Mutations in a minibinder against a putative pre-16S rRNA nuclease

The target was a putative pre-16S rRNA nuclease from Gammaproteobacteria.

Target sequence: MNMTIGAGWRTLLGFDYGTRRVGVAAGQTVTSSASPLTVLNNPASVDFWQQLDKLVAEWRPDGFIVGMPLHADGSVGRIAQAAAAFAGELTARYGLQVISVDERLTSWEADQLARDLPAARRDAVAASLILMTYLEGRSA

Starting binder: DEEEAELEAKMAFLEQELSDLQQQFREFRKARRSGKGGNSKVSSDKAIDFIEELFYLSKEYDKFALELRRFRAAAQ

Computed backbone of the complex, before any changes:
């Protein structure tokens, strides 16, 4: 598994994966910044992938970041297994590398913030936090 | 030429602003972890303010980057 951004990557899409909804964010390596894009429903559906195709065409990402929703003890549960399968589907469909990140600390922070956010924004903001944290952590 | 330089200057300014704000947010997050639960609503409001400003600046940077790409393409 490639745990680092490749040379020349500029634009990334980040994902807060869930079985019903996936939060999507865009990020820029130059600024180590991220912003929420949208929430896409039902990642098992054809419509989800058609909508994601439009985002990928618009943003032309160089790679993807997927948060891994591990159990608190670090073990891999059903949802984390599904997130890993989703990452595999991204690679298969778009031919781009995917970096999976441990989102346990970021998920806790997202939960603290979500209490005050509209439900429609929560997943996209969580994706932004995952992506921003990864981008800030890579600069060394 | 002058338009390209103006766009580059705006992007450089936003890069610095984003860097400064990101550092402030990191320090805020560290301080928040050490706090007791007393003012959690106020702390959450401040975190949201940081995040909204970060999102605003990030979107402004993307806007100018797209404008610069279009300008350079048209200049050829």
């Amino acid at each position: 598994m490639n745990m680092t951004i490749g040379a020349g990557w500029r634009t990334l899409l980040g994902f807060d994966y869930g079985t019903r909804r996936v939060g999507v964010a865009a990020g820029q390596t130059v600024t180590s910044s991220a912003s929420p894009l949208t929430v896409l429903n039902n990642p098992a559906s054809v419509d989800f992938w058609q909508q994601l195709d439009k985002l990928v065409a618009e943003w032309r990402p160089d790679g993807f970041i997927v948060g891994m929703p591990l159990h608190a003890d670090g073990s891999v549960g059903r949802i984390a297994q599904a997130a890993a399968a989703f990452a595999g589907e991204l690679t298969a469909r778009y031919g781009l590398q995917v970096i999976s990140v441990d989102e346990r600390l970021t998920s806790w922070e997202a939960d603290q913030l979500a209490r005050d956010l509209p439900a429609a924004r929560r997943d996209a903001v969580a994706a932004s936090l995952i992506l921003m944290t990864y981008l800030e952590g890579r600069s060394a | 030429d002058e338009e390209e330089a103006e766009l580059e200057a705006k992007m450089a300014f936003l890069e610095q602003e984003l860097s400064d704000l990101q550092q402030q947010f990191r320090e805020f997050r560290k301080a928040r972890r050490s706090g007791k639960g007393g003012n959690s609503k106020v702390s959450s409001d401040k975190a949201i303010d940081f995040i909204e400003e970060l999102f605003y600046l990030s979107k402004e940077y993307d806007k100018f980057a797209l404008e610069l790409r279009r300008f350079r393409a048209a200049a050829q």

All structures and binding effects here are model predictions, and experiments might show something different.

The first design carried p.Ile48Val, in the binder's second helix, and was predicted to bind far better than the starting sequence. Isoleucine had rested against the target's Asp116, whereas valine, one carbon smaller, met Leu113, a more natural hydrophobic partner. The whole binder shifted too: its Arg32 reached the target's Trp108, and its Arg29 replaced Arg26 in a salt bridge with the target's Glu136. The gain may therefore have come from the new seating as much as from valine itself. This design became the current lead.

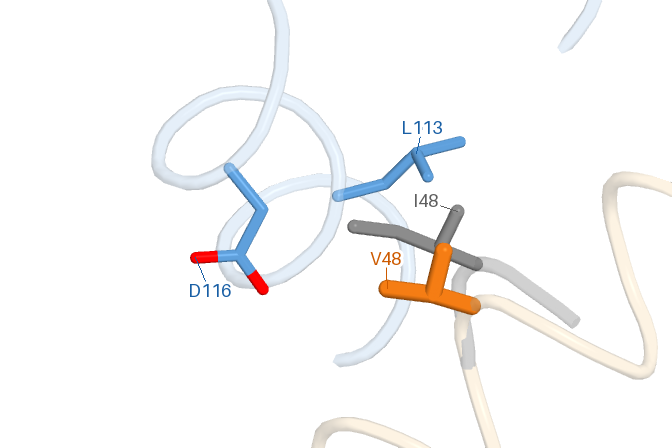
The p.Ile48Val site with target Leu113 and Asp116, showing the old side chain in gray, the new one in orange and target residues in blue. In every panel, a dashed line is a polar contact in that particular model; the text counts only contacts that most of the models share.

With p.Leu66Phe, further along that helix, the modelled interaction got much weaker. Leucine had lain against the target's Trp59, but phenylalanine only grazed Glu58, and the contact between binder Val48 and target Leu113 disappeared as well. The rigid ring probably could not fit where leucine had, so leucine stayed.

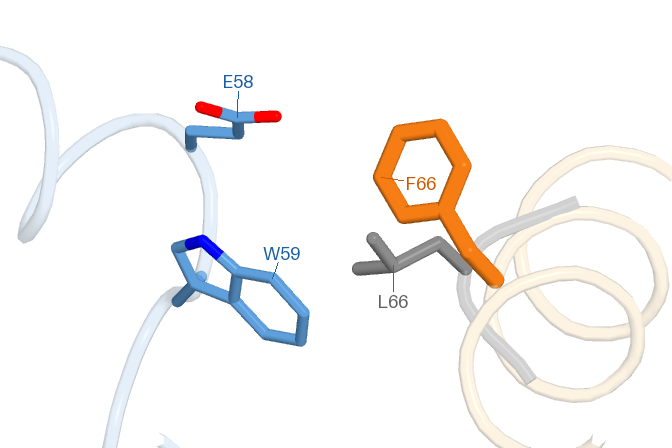
The p.Leu66Phe site with target Glu58 and Trp59.

The conservative mutation p.Lys59Arg, also in the second helix, ranked worse than the current lead. Lysine had lain along the target's Ser35 and Pro36 and hydrogen-bonded to the Pro36 backbone. Arginine kept the charge, that bond and the Ser35 contact, but lost the snug fit against the proline, which suggested that lysine's slim shape mattered.

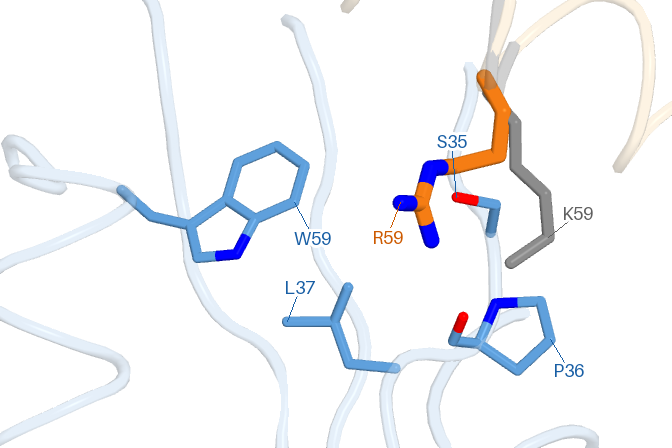
The p.Lys59Arg site with target Ser35, Pro36, Leu37 and Trp59.

In the first helix, p.Glu15Met gave what was expected to be a much weaker binder. Glutamate had leaned on the target's Thr31, in a loop, and with methionine the binder could not be placed reliably. A polar side chain may suit this spot better, although that single contact hardly explained so large an effect.

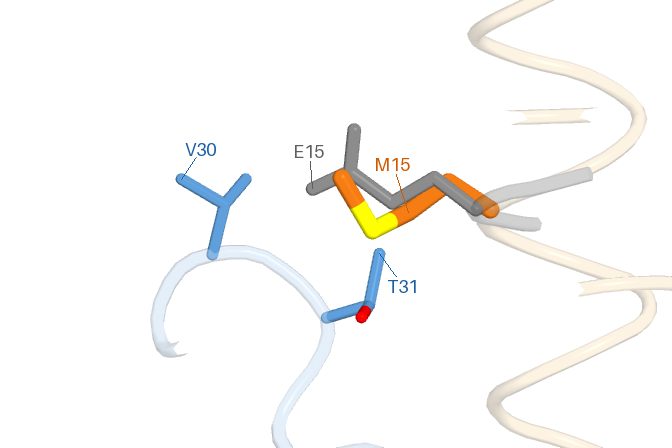
The p.Glu15Met site with target Val30 and Thr31.

Next came p.Ser44Arg, early in the second helix, and the modelled interface improved. Serine had scarcely reached the target's Gln112, while the longer arginine settled against it. The added contact apparently outweighed any repulsion from the target's nearby Arg115. The mutation joined Val48 in the current lead.

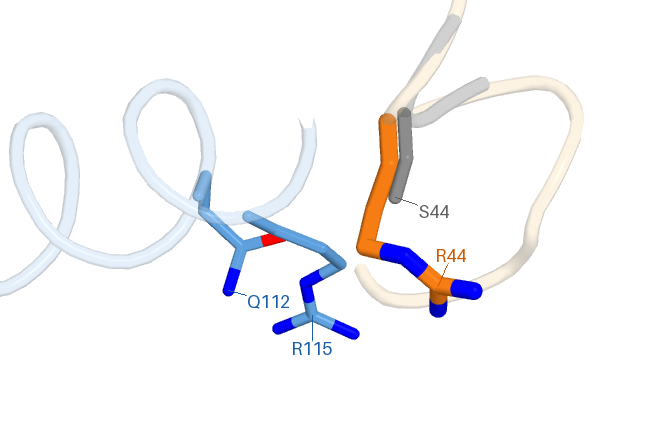
The p.Ser44Arg site with target Gln112 and Arg115.

A design with p.Asp62Asn, in the second helix, was predicted to bind far worse. Aspartate had hydrogen-bonded to the target's Gln28 while resting on Trp59. The neutral asparagine stayed on Trp59 but bonded to the backbone of the target's Glu58 instead. The binder moved, and its Gln22 lost hydrogen bonds to the backbone of target Thr31 and Ser32. Since the two side chains are almost the same size, the carboxylate itself seemed important.

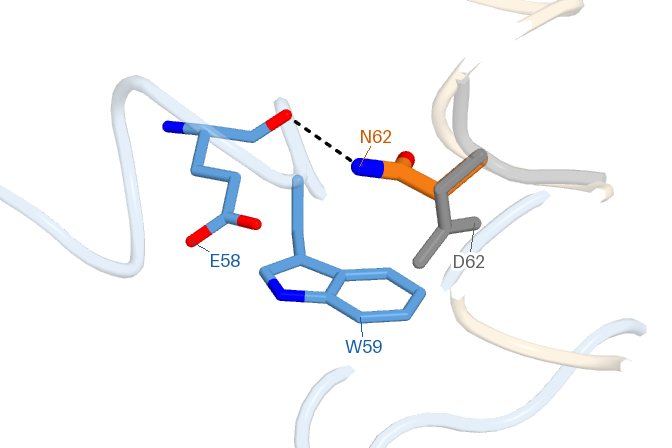
The p.Asp62Asn site with target Glu58 and Trp59, the old binder superposed on the new pose.

The first-helix mutation p.Leu18Arg ranked far below the current lead. Leucine had nestled against the target's Thr31 and Ser33, and the arginine variant had no dependable binding position. A long, charged side chain was probably hard to accommodate where a compact hydrophobic one had covered these small residues.

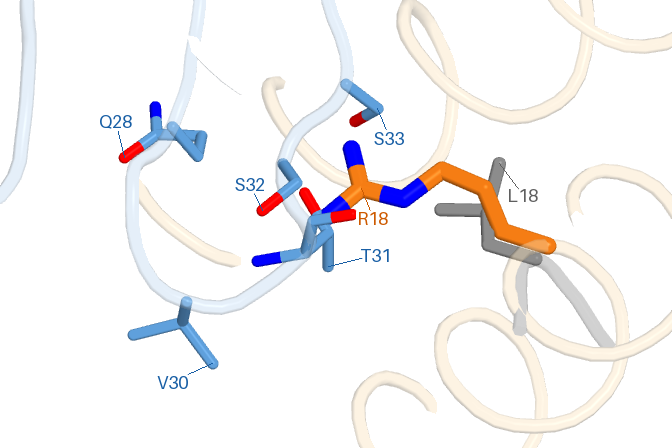
The p.Leu18Arg variant superposed on the earlier pose, with target Gln28 and Val30 through Ser33.

When p.Phe55Ile was introduced in the middle of the second helix, the modelled interface deteriorated sharply. The phenyl ring had spanned the target's Ser35, Pro36, Leu113, Val125 and Ser128, bridging a strand and the helical surface beside it. Isoleucine reached only Pro36 and Val125, and binder Ser58 lost its hydrogen bond to target Ser33. Hydrophobicity alone was evidently insufficient, and the site seemed to need the ring's breadth.

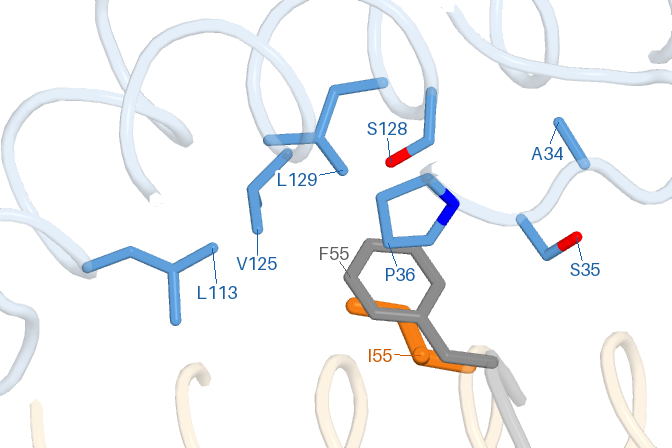
The p.Phe55Ile site with target residues including Ser35, Pro36, Leu113, Val125 and Ser128.

Another conservative mutation, p.Asp62Glu, made the modelled interaction much weaker. Glutamate retained the negative charge, yet the model no longer settled on a trustworthy complex. Together with the asparagine result, this suggested that the site by the target's Gln28 and Trp59 required both aspartate's charge and its short reach.

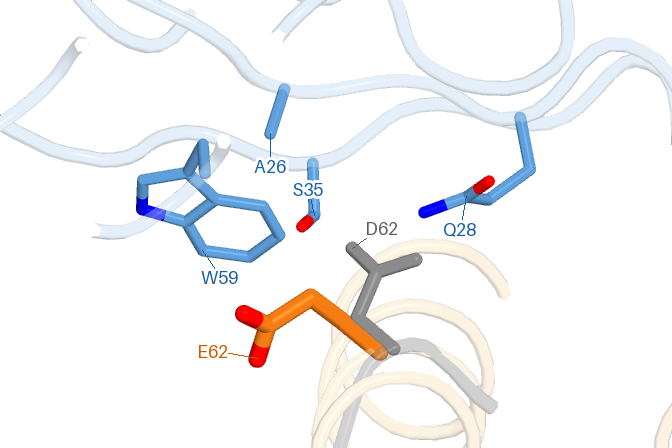
The p.Asp62Glu variant superposed on the earlier pose, with target Ala26, Gln28, Ser35 and Trp59.

The design carrying p.Ala65Phe, one helical turn further on, was expected to be a stronger binder. Alanine had made no lasting contact with the target, whereas phenylalanine lay against its Arg10 and Gln28. Binder Tyr61 also gained a hydrogen bond to that arginine. Aromatic faces sit well against guanidinium and amide groups, so the ring plausibly put an unused surface to work. Phe65 was carried forward with Arg44 and Val48 as the current lead.

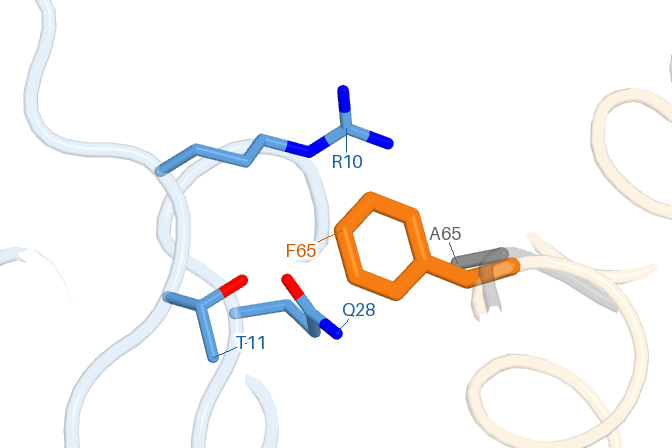
The p.Ala65Phe site with target Arg10, Thr11 and Gln28.

After p.Ser58Ala, in the second helix, predicted binding was essentially unchanged. Serine's hydrogen bond to the target's Ser33 was gone, and alanine only brushed the strand from Ser33 to Ser35. That bond seemed to contribute little, perhaps because a hydroxyl can bond about as well to water. The current lead kept its serine.

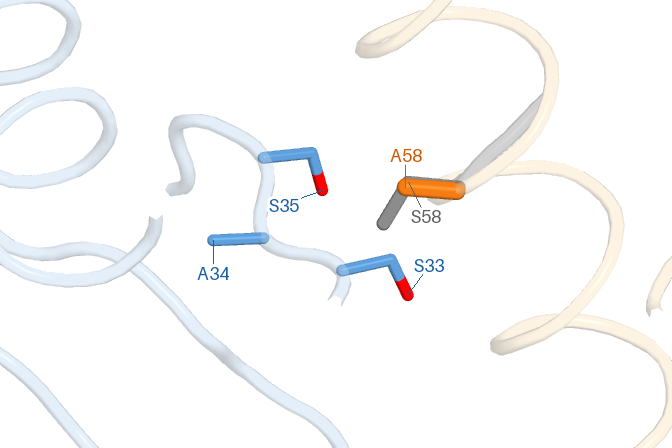
The p.Ser58Ala site with target Ser33, Ala34 and Ser35.

The mutation p.Ile51Leu, in the same helix, ranked about level with the current lead. Both isomers contacted the target's Leu113 and Leu129, and leucine also reached Met132. This hydrophobic patch appeared to accept either shape, and isoleucine was retained.

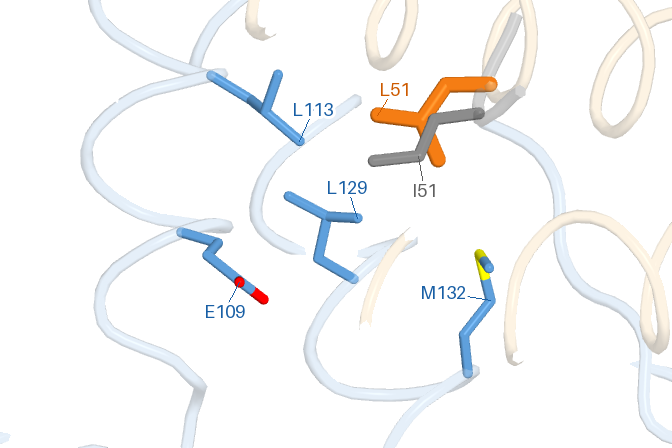
The p.Ile51Leu site with target Glu109, Leu113, Leu129 and Met132.

At the neighboring position, p.Glu52Thr left the modelled interaction about as strong as before. Glutamate had formed a salt bridge with the target's Arg121, while the short, neutral threonine found no steady partner. Salt bridges exposed to water often yield little net benefit, which may have been the case here. The mutation was not adopted.

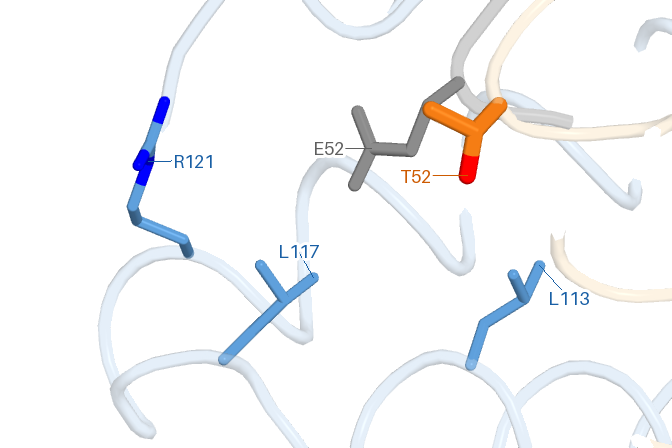
The p.Glu52Thr site with target Leu113, Leu117 and Arg121.

The mutation p.Asp62Asn was then made in the lead containing Phe65, and this design was predicted to bind far worse. This time asparagine kept the Gln28 hydrogen bond and the Trp59 contact on the target, and even added a bond to Ser35. However, binder Lys59 let go of target Pro36, and binder Phe55 lost target Ser35. Bonding to Gln28 was thus not enough, and aspartate's charge may have helped to position its neighbors, particularly the lysine one turn away.

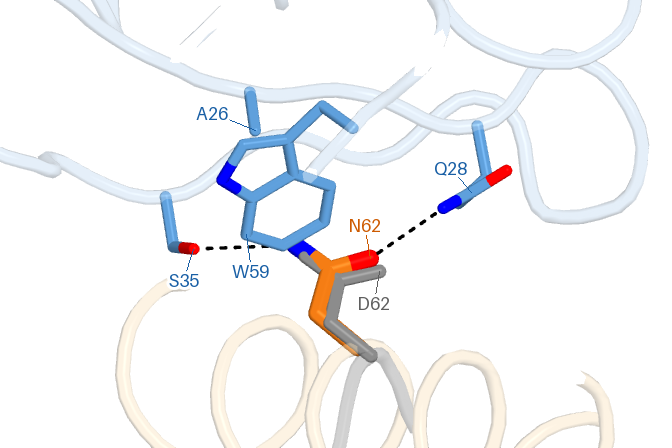
The p.Asp62Asn site with target Ala26, Gln28, Ser35 and Trp59.

With p.Tyr61Glu, in the second helix, the modelled interface deteriorated severely. Tyrosine had hydrogen-bonded to the target's Arg10 and covered Gln28 and Thr31. Glutamate could in principle have paired with the arginine, but no convincing complex emerged. Most likely a charge could not replace the surface that the ring supplied.

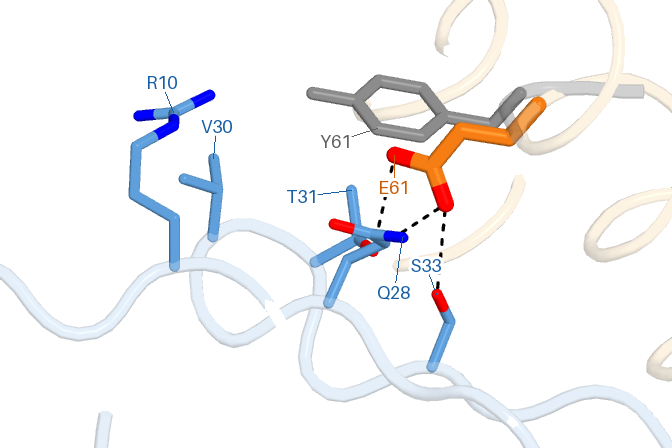
The p.Tyr61Glu site with target Arg10, Gln28, Val30, Thr31 and Ser33.

A weaker binder was expected from p.Lys59Tyr. The tyrosine made only glancing contact with the target's Ser35 and lost both the fit against Pro36 and the hydrogen bond to its backbone. As with arginine, a bulkier side chain seemed unable to follow lysine's path across the proline, and lysine remained.

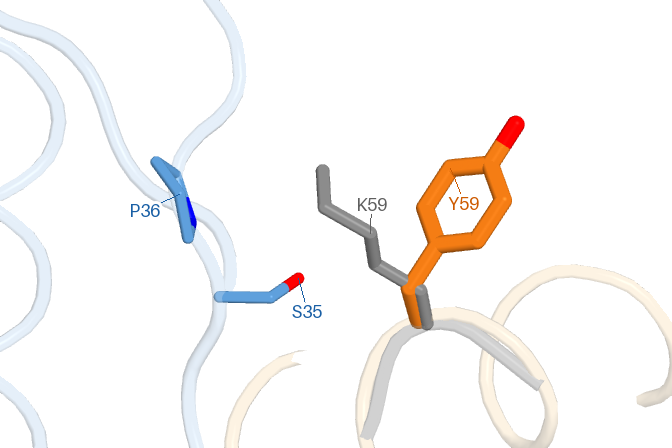
The p.Lys59Tyr site with target Ser35 and Pro36.

In the first helix, p.Phe25Lys made no appreciable difference to the ranking. Phenylalanine had only skimmed the target's Glu109, whereas lysine lay against it and formed a salt bridge with Glu136. Binder Arg44 and Ala47 also reached the target's Trp108. A positive charge looked well matched to this acidic surface, but the added contacts did not translate into a predicted gain, and the current lead stood.

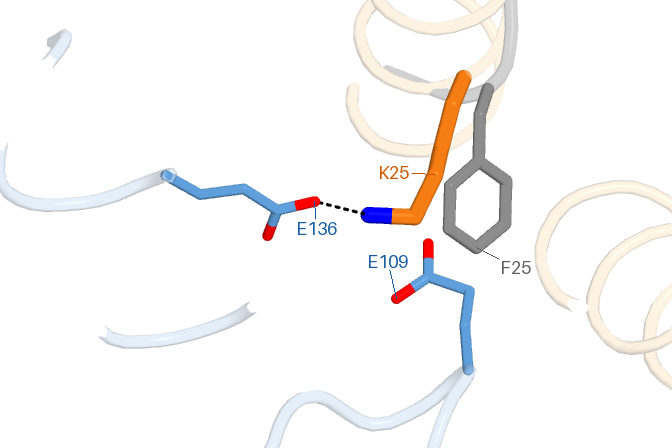
The p.Phe25Lys site with target Glu109 and Glu136.

The best design overall was p.Ser44Arg/p.Ile48Val/p.Ala65Phe. It ranked far better than the starting binder, and its interface was predicted with confidence.

Final binder: DEEEAELEAKMAFLEQELSDLQQQFREFRKARRSGKGGNSKVSRDKAVDFIEELFYLSKEYDKFFLELRRFRAAAQ

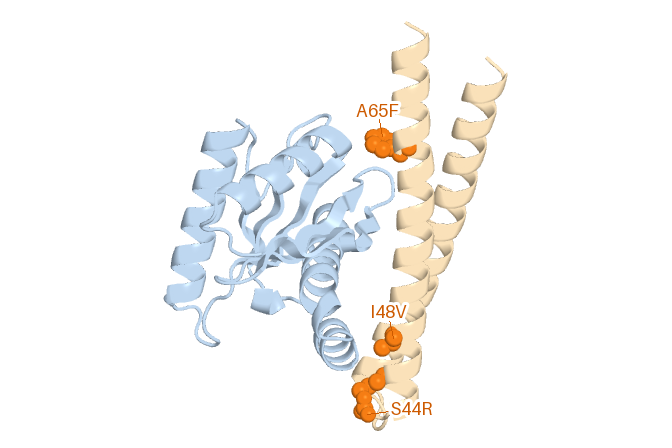
The final complex, with the target in pale blue, the binder in pale orange and the side chains that differ from the start as orange spheres.

For this target, the predictions favored an interface carried mainly by the binder's second helix. They called for a broad aromatic ring at binder Phe55, between the target's Pro36 and its helical residues Leu113, Val125 and Ser128, and for rings at binder Tyr61 and Phe65 over the target's Arg10 and Gln28. Aliphatic side chains suited the surface around target Leu113, with a small valine at binder position 48 and either isoleucine or leucine at 51. The binder also did best with a short carboxylate at Asp62 and a leucine at 66, both against target Trp59, a slender lysine at 59 across target Pro36, and a long arginine at 44 reaching target Gln112. In the first helix, binder Glu15 and Leu18 were preferred beside target Thr31.

The predictions argued against trading the binder's rings at 55 or 61 for smaller side chains, adding bulk at 59 or 66, neutralizing or lengthening Asp62, and placing arginine at 18 or methionine at 15. Binder positions 25, 52 and 58 tolerated the mutations tried, and gaining or losing a salt bridge or hydrogen bond there made little difference to predicted binding.